The target is 7,8-dihydroneopterin aldolase from Actinomycetota.

Target sequence: MSDVITLKGIWGFGYHGVFDHEAKNGQDFFVDLEIHLDLSKASVSDDLHDTIDYGALADVVVEEITGERVQLIERLAGRIAERIKQGHPEISKIAVTVHKPKAPISAQASDISVTITR

Starting minibinder: SAERERLKELFKQAQGLIATGKFDAKNPEHRRLFREAGKAAKRFVRENGYQGRLSLEEVLELLDKMIDHPEKLTKEDKRKVRRVFNDLLKML

Predicted complex (target, then binder):
């Protein structure tokens, strides 16, 4: 049982994907973060040093979305999870969900996403 | 509007060359695109401001480097350029 910081809908424009048109044209990506850590101290102290800088987390996400192309959103989600967790050892668990709402699949779907937990 | 859509296309094309690793400073078409995108971005931020982590001065200096000396863009510069254009697309 742990406290949670949630960031939802972090947007960026990126070129990730396996298809040539994805690399050529790019598309919107949205990322959700679910950060598990102990917030009991921050909840009492009201001290910024007792919690994580949410803006910095969002910046890491946008940097990865706009970064060098990878083929799989699983790889993108994994890189985001690794960077954030490595930079914040107080995080006990992180779930990173990458949404690719315009993924080119033959079936009709409103969204496609992958969640990586670390 | 037609101008907004033109700017989006231009910014995406410049960002894409960097994000996919395809930018070639010796390619005249790539240099022209960077020059056009950089000049349009400078005009846009001067008229509308910039909403991001970099200061307006830092953004303008980076865009000048993109326009005048794209061959000197470091890996860190390219990362910043990708972020700047993402922020501009968000503003459009």
């Amino acid at each position: 049982m742990s406290d949670v910081i949630t960031l939802k809908g972090i947007w960026g424009f990126g070129y990730h994907g396996v298809f040539d048109h994805e690399a050529k044209n790019g598309q919107d990506f949205f990322v959700d973060l679910e950060i598990h850590l102990d917030l009991s101290k921050a909840s009492v102290s009201d001290d910024l040093h007792d919690t994580i800088d949410y803006g910095a987390l969002a910046d890491v996400v946008v940097e990865e979305i706009t970064g060098e192309r990878v083929q799989l959103i699983e790889r993108l989600a994994g890189r985001i999870a690794e960077r954030i967790k490595q930079g914040h050892p107080e995080i006990s668990k992180i779930a990173v969900t990458v949404h690719k709402p315009k993924a080119p699949i033959s079936a009709q779907a409103s969204d496609i996403s992958v969640t990586i937990t670390r | 509007s037609a101008e907004r859509e033109r700017l989006k296309e231009l910014f995406k094309q410049a960002q894409g060359l960097i994000a996919t690793g395809k930018f070639d400073a010796k390619n005249p078409e790539h240099r022209r695109l960077f020059r056009e995108a950089g000049k349009a971005a400078k005009r846009f931020v001067r008229e509308n401001g910039y909403q991001g982590r970099l200061s307006l001065e830092e953004v303008l200096e980076l865009l000048d480097k993109m326009i005048d000396h794209p061959e000197k863009l470091t890996k860190e510069d390219k990362r910043k350029v990708r972020r700047v254009f993402n922020d501009l697309l968000k503003m459009l």

All structures and changes in binding described here were predicted by a computational model, not measured.

## Round 1: R79->N

The change R79->N, in binder helix 4, reduced predicted binding. Arginine had lain against target E63 and formed a salt bridge with it, whereas asparagine hardly reached it. A short, neutral side chain probably could not replace that charge pairing. The starting design remained the reference, the best design so far.

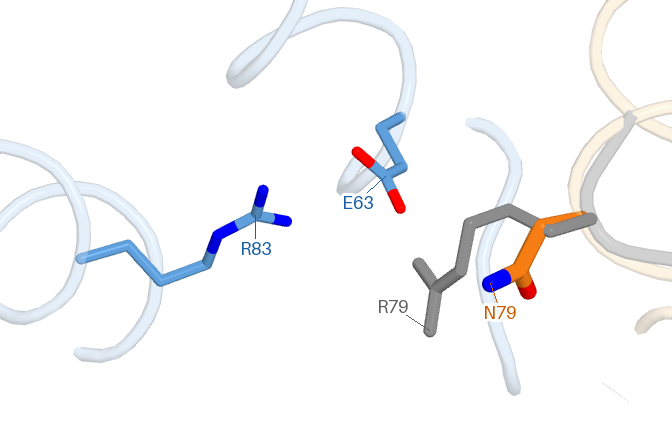
Binder R79->N near target E63 and the target's own R83, with the old side chain gray, the new one orange and target residues blue. Each close-up shows one of several predicted models, with close polar atoms joined by dashes; only those that persist from model to model count as bonds in the text.

## Round 2: G16->Y and N86->F

With G16->Y in binder helix 1 and N86->F in helix 4, computed binding went down sharply. In the reference, G16 grazed target Y15, while N86 rested against target W11 and T66 and hydrogen-bonded to the backbone of target F13. The variant could not be placed reliably, so its contacts are unknown. Crowding or the loss of asparagine's hydrogen bond could be responsible, and neither change was kept.

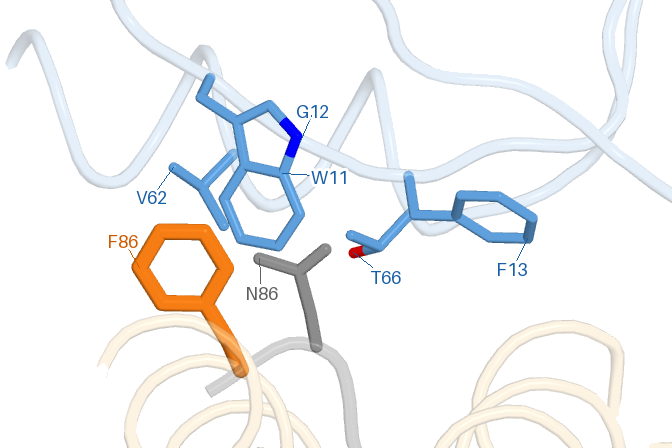
Binder N86->F among target W11, G12, F13, V62 and T66.

## Round 3: A19->M and R79->K

Pairing A19->M in binder helix 1 with R79->K in helix 4 was predicted to be very harmful. Lysine preserved the salt bridge to target E63. Methionine touched target Y15 and T66 but lacked alanine's backbone hydrogen bond to target R69. Binder Q15, T20 and R82 also lost contact with target Y15, A23 and G67, respectively. The larger residue may have displaced helix 1, though the changes were not tested separately. Both were discarded.

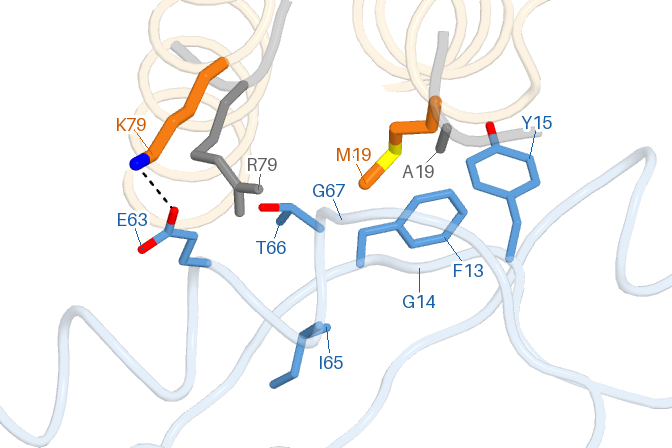
Binder A19->M and R79->K, with target residues including Y15, E63 and T66.

## Round 4: Q15->M

Predicted affinity rose with Q15->M in binder helix 1, and this variant became the reference. Methionine lay against target Y15 as glutamine had, while binder T20 lost its contact with that tyrosine. No new partner accounts for the gain, but a flexible, nonpolar side chain plausibly suits an aromatic ring better than a polar amide does.

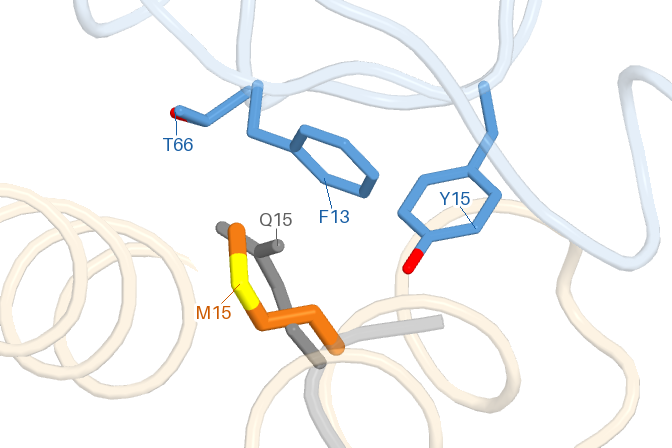
Binder Q15->M beside target F13, Y15 and T66.

## Round 5: K12->Y and R83->V

Together, K12->Y in binder helix 1 and R83->V in helix 4 greatly reduced predicted binding. K12 had contacted target F13 and made a backbone hydrogen bond to target Y15. Binder R83 had formed a salt bridge with target D59 and leaned on target V62. The model gave no trustworthy arrangement for the variant. Valine cannot form a salt bridge, which may explain part of the loss. The reference stood.

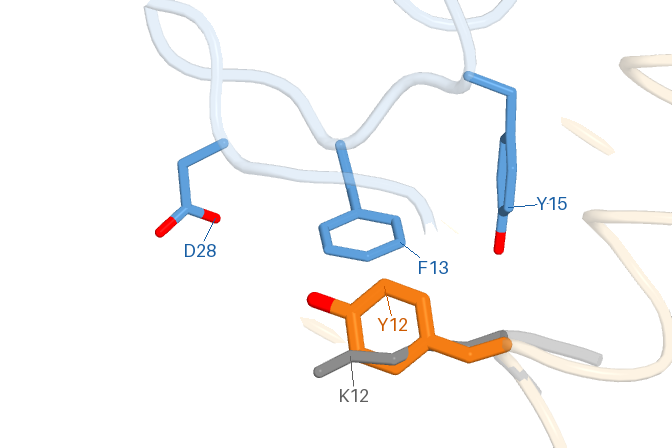
Binder K12->Y, with the variant laid onto the earlier design's pose, near target F13, Y15 and D28.

## Round 6: L54->Y and K90->F

The changes L54->Y, in a binder loop, and K90->F, in helix 4, improved predicted binding. Position 54 had no lasting contact with the target before or after. At position 90, phenylalanine took over lysine's contact with target W11. Pairing aromatic rings is a plausible source of the gain, but an indirect effect of Y54 cannot be excluded. Both joined M15 in the new reference.

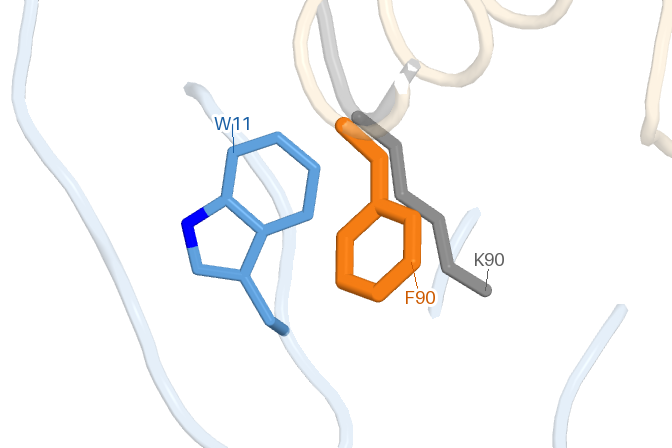
Binder K90->F next to target W11.

## Round 7: K12->I and Q13->W

After K12->I and Q13->W, both in binder helix 1, predicted binding was essentially unchanged. Isoleucine kept the contact with target F13 and the backbone hydrogen bond to target Y15, and added packing against Y15 and N25. Binder position 13 went from grazing target Y15 to grazing target K24. Binder M15 also reached target F13 and T66, and G16 gained a backbone hydrogen bond to target Y15. These extra contacts brought no clear predicted benefit, and the changes were not carried forward.

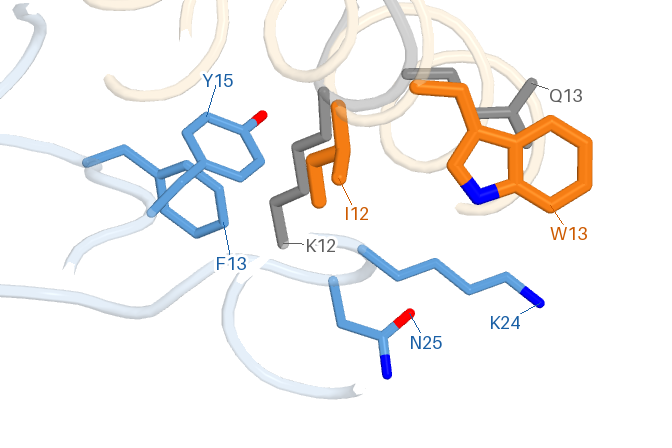
Binder K12->I and Q13->W with target F13, Y15, K24 and N25.

## Round 8: N86->Y

On its own, N86->Y in binder helix 4 made predicted affinity fall steeply. Tyrosine contacted target W11, G12, V62 and T66, and hydrogen-bonded to the backbone of W11 instead of F13. Binder L89 lost target F13, binder T20 traded target A23 for Y15, and binder M15 gained target T66. The bulky ring seems to have disturbed an arrangement that compact asparagine supported, so N86 stayed.

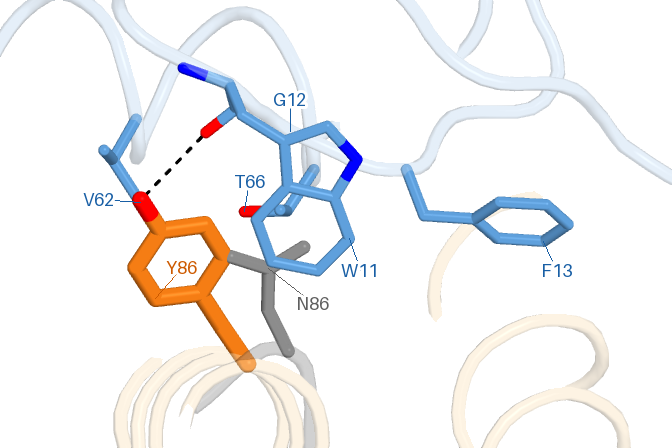
Binder N86->Y among target W11, G12, F13, V62 and T66.

## Round 9: A2->K and M15->V

Combining A2->K with M15->V, both in binder helix 1, sent computed binding far down. Neither residue at position 2 engaged the target consistently. Valine only brushed target Y15, where methionine had rested against it, and binder T20 regained its contact with that ring. The short, branched valine is the likelier cause, although it was not tested alone. The pair was dropped.

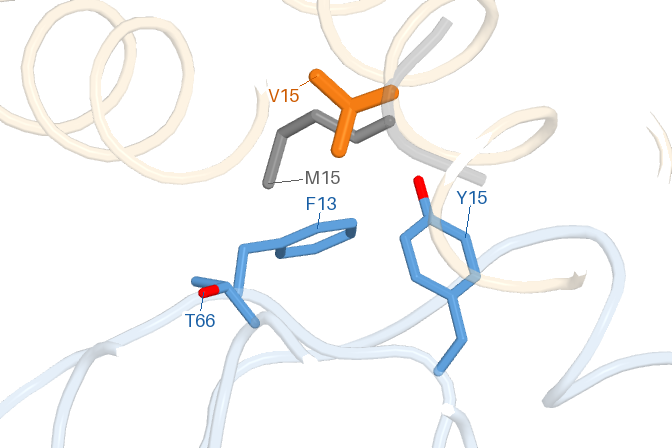
Binder M15->V beside target F13, Y15 and T66.

## Round 10: L89->Y

L89->Y, in binder helix 4, was predicted to be strongly harmful. Tyrosine retained leucine's contact with target F13 and added target W11, while binder K12 gained a hydrogen bond to the backbone of target N25. These contacts do not explain the loss, though a rigid ring with a polar tip may fit less well here. The reference kept leucine.

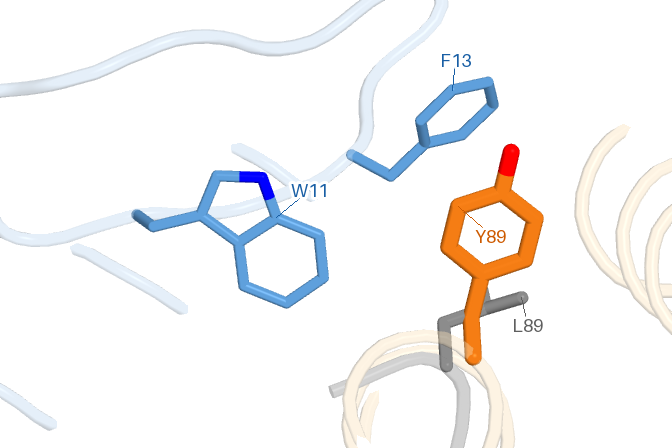
Binder L89->Y with target W11 and F13.

## Round 11: G16->L

Predicted affinity fell with G16->L in binder helix 1. Leucine made fuller contact with target Y15 than glycine had, but binder A19 lost both its contact with Y15 and its backbone hydrogen bond to target R69. Binder T20 also came away from target A23. A large side chain here probably props the end of the helix off the target, and glycine was retained.

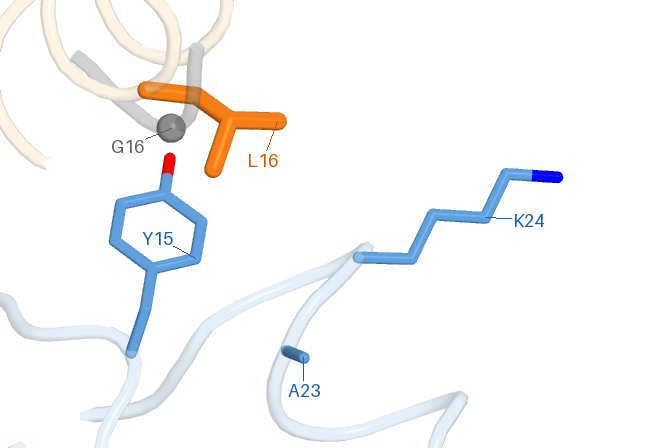
Binder G16->L near target Y15, A23 and K24.

## Round 12: Q13->D and A19->G

When Q13->D and A19->G were made in binder helix 1, computed binding went down. Aspartate gave up glutamine's faint contact with target Y15. Glycine preserved the backbone hydrogen bond to target R69 but no longer rested on Y15, while binder M15 gained target F13. Losing alanine's methyl group may have cost packing, and both new residues tend to destabilize helices. Neither was adopted.

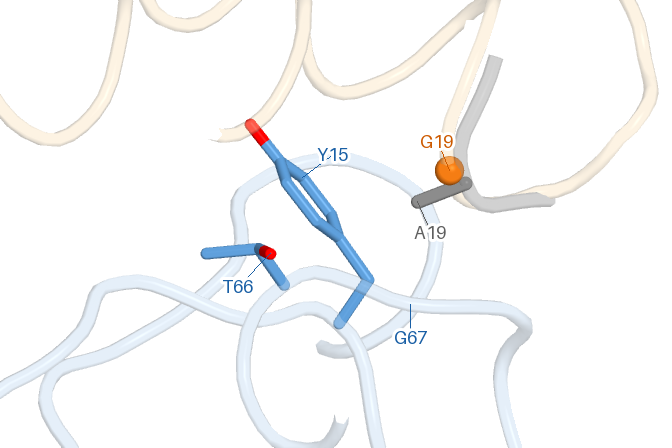
Binder A19->G near target Y15, T66 and G67.

## Round 13: R83->N

The single change R83->N in binder helix 4 greatly reduced predicted binding. The salt bridge to target D59 and the contact with target V62 gave way to a hydrogen bond with target T66. Binder R53 gained packing and a hydrogen bond with target D59, which evidently did not compensate. Arginine's charge and reach both appear useful here, and it remained in the reference.

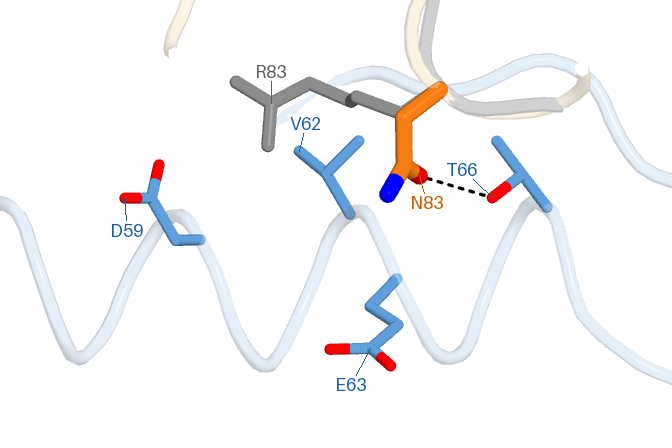
Binder R83->N with target D59, V62, E63 and T66.

## Round 14: H69->S

H69->S, in a binder loop, was predicted to be harmless, leaving computed binding about level. Neither histidine nor serine held a persistent contact with the target, which likely explains the tolerance. With no clear gain, the reference stayed as it was.

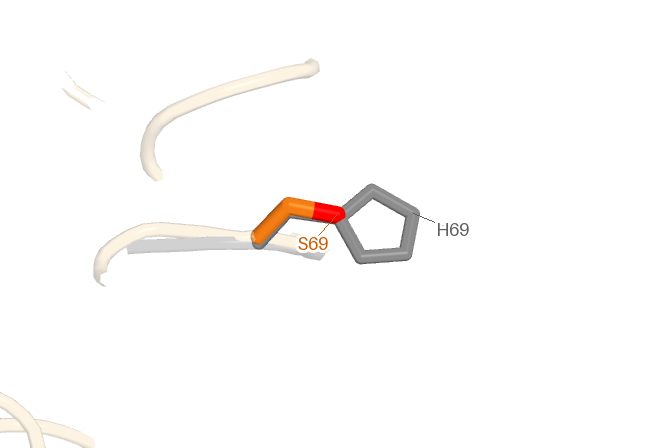
Binder H69->S, with no target residue close enough to be drawn.

## Round 15: L89->A

With L89->A in binder helix 4, predicted affinity fell sharply. Alanine lost leucine's contact with target F13 and only skimmed target W11. Binder G16 and T20 picked up interactions with target Y15, but the change was still rejected. Since the larger tyrosine had also fared badly, this position seems to need a nonpolar side chain close to leucine in size and shape.

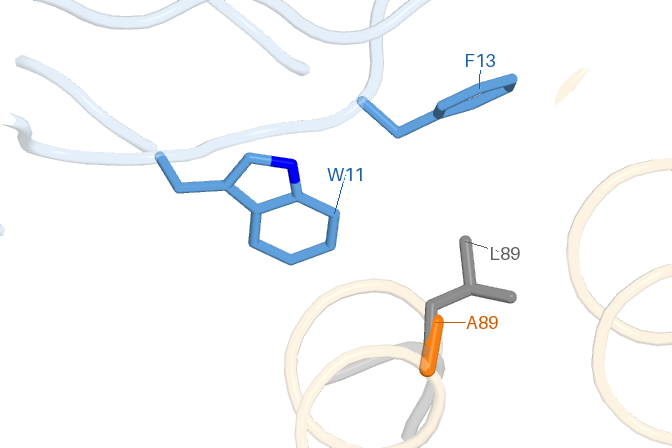
Binder L89->A with target W11 and F13.

## Round 16: G16->R and K75->L

Making G16->R in binder helix 1 alongside K75->L in helix 4 reduced predicted binding. Arginine reached target Y15 and K24, but binder A19 and T20 lost contact with target Y15 and A23, respectively. Leucine dropped lysine's marginal contact with target E68. The resemblance to G16->L suggests crowding at position 16, although K75->L may have contributed. Both changes were set aside.

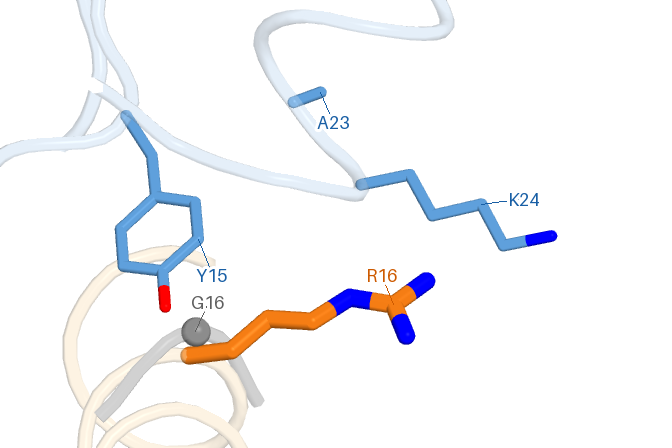
Binder G16->R near target Y15, A23 and K24.

## The final design and what the target favors

The best design was the reference from round 6, carrying Q15->M, L54->Y and K90->F. Its predicted binding was greatly improved over the start, and its interface was modelled with confidence.

Final sequence: SAERERLKELFKQAMGLIATGKFDAKNPEHRRLFREAGKAAKRFVRENGYQGRYSLEEVLELLDKMIDHPEKLTKEDKRKVRRVFNDLLFML

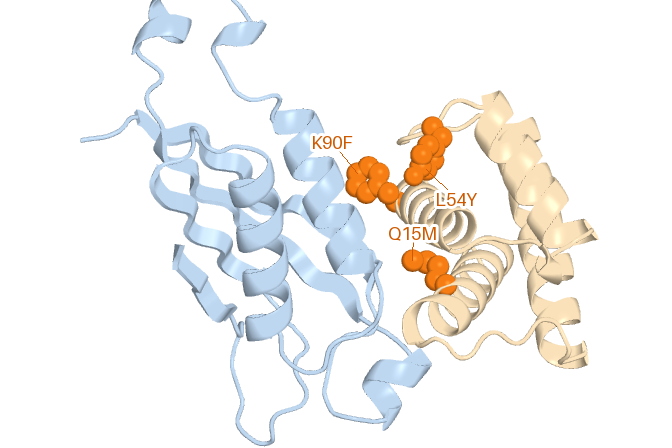
The whole final complex, with the target pale blue, the binder pale orange and the side chains that differ from the start as orange spheres.

The predictions favor a binder that covers the target's aromatic W11, F13 and Y15 and pairs positive charges with its acidic D59 and E63. In binder helix 1, that means methionine at 15 against target Y15, glycine at 16 to allow a close approach, and alanine at 19, touching Y15 while its backbone bonds to target R69. Binder position 12 contacts target F13 and tolerated isoleucine in place of lysine, at least alongside Q13->W.

In binder helix 4, the predictions favor arginines at 79 and 83 for target E63 and D59, compact asparagine at 86 for the backbone of target F13, and leucine at 89 for its ring. Phenylalanine at 90 appears to suit target W11, though it was only tested with L54->Y. Binder R53 and R82 also engage target D59 and T66, respectively, but were never varied.

The changes to avoid, by these predictions, are added bulk at binder positions 16, 86, 89 and probably 19, shorter side chains at 89 and probably 15, and short, neutral replacements at 79 or 83. Added contacts alone were a poor guide, since several variants gained some while their computed binding went down.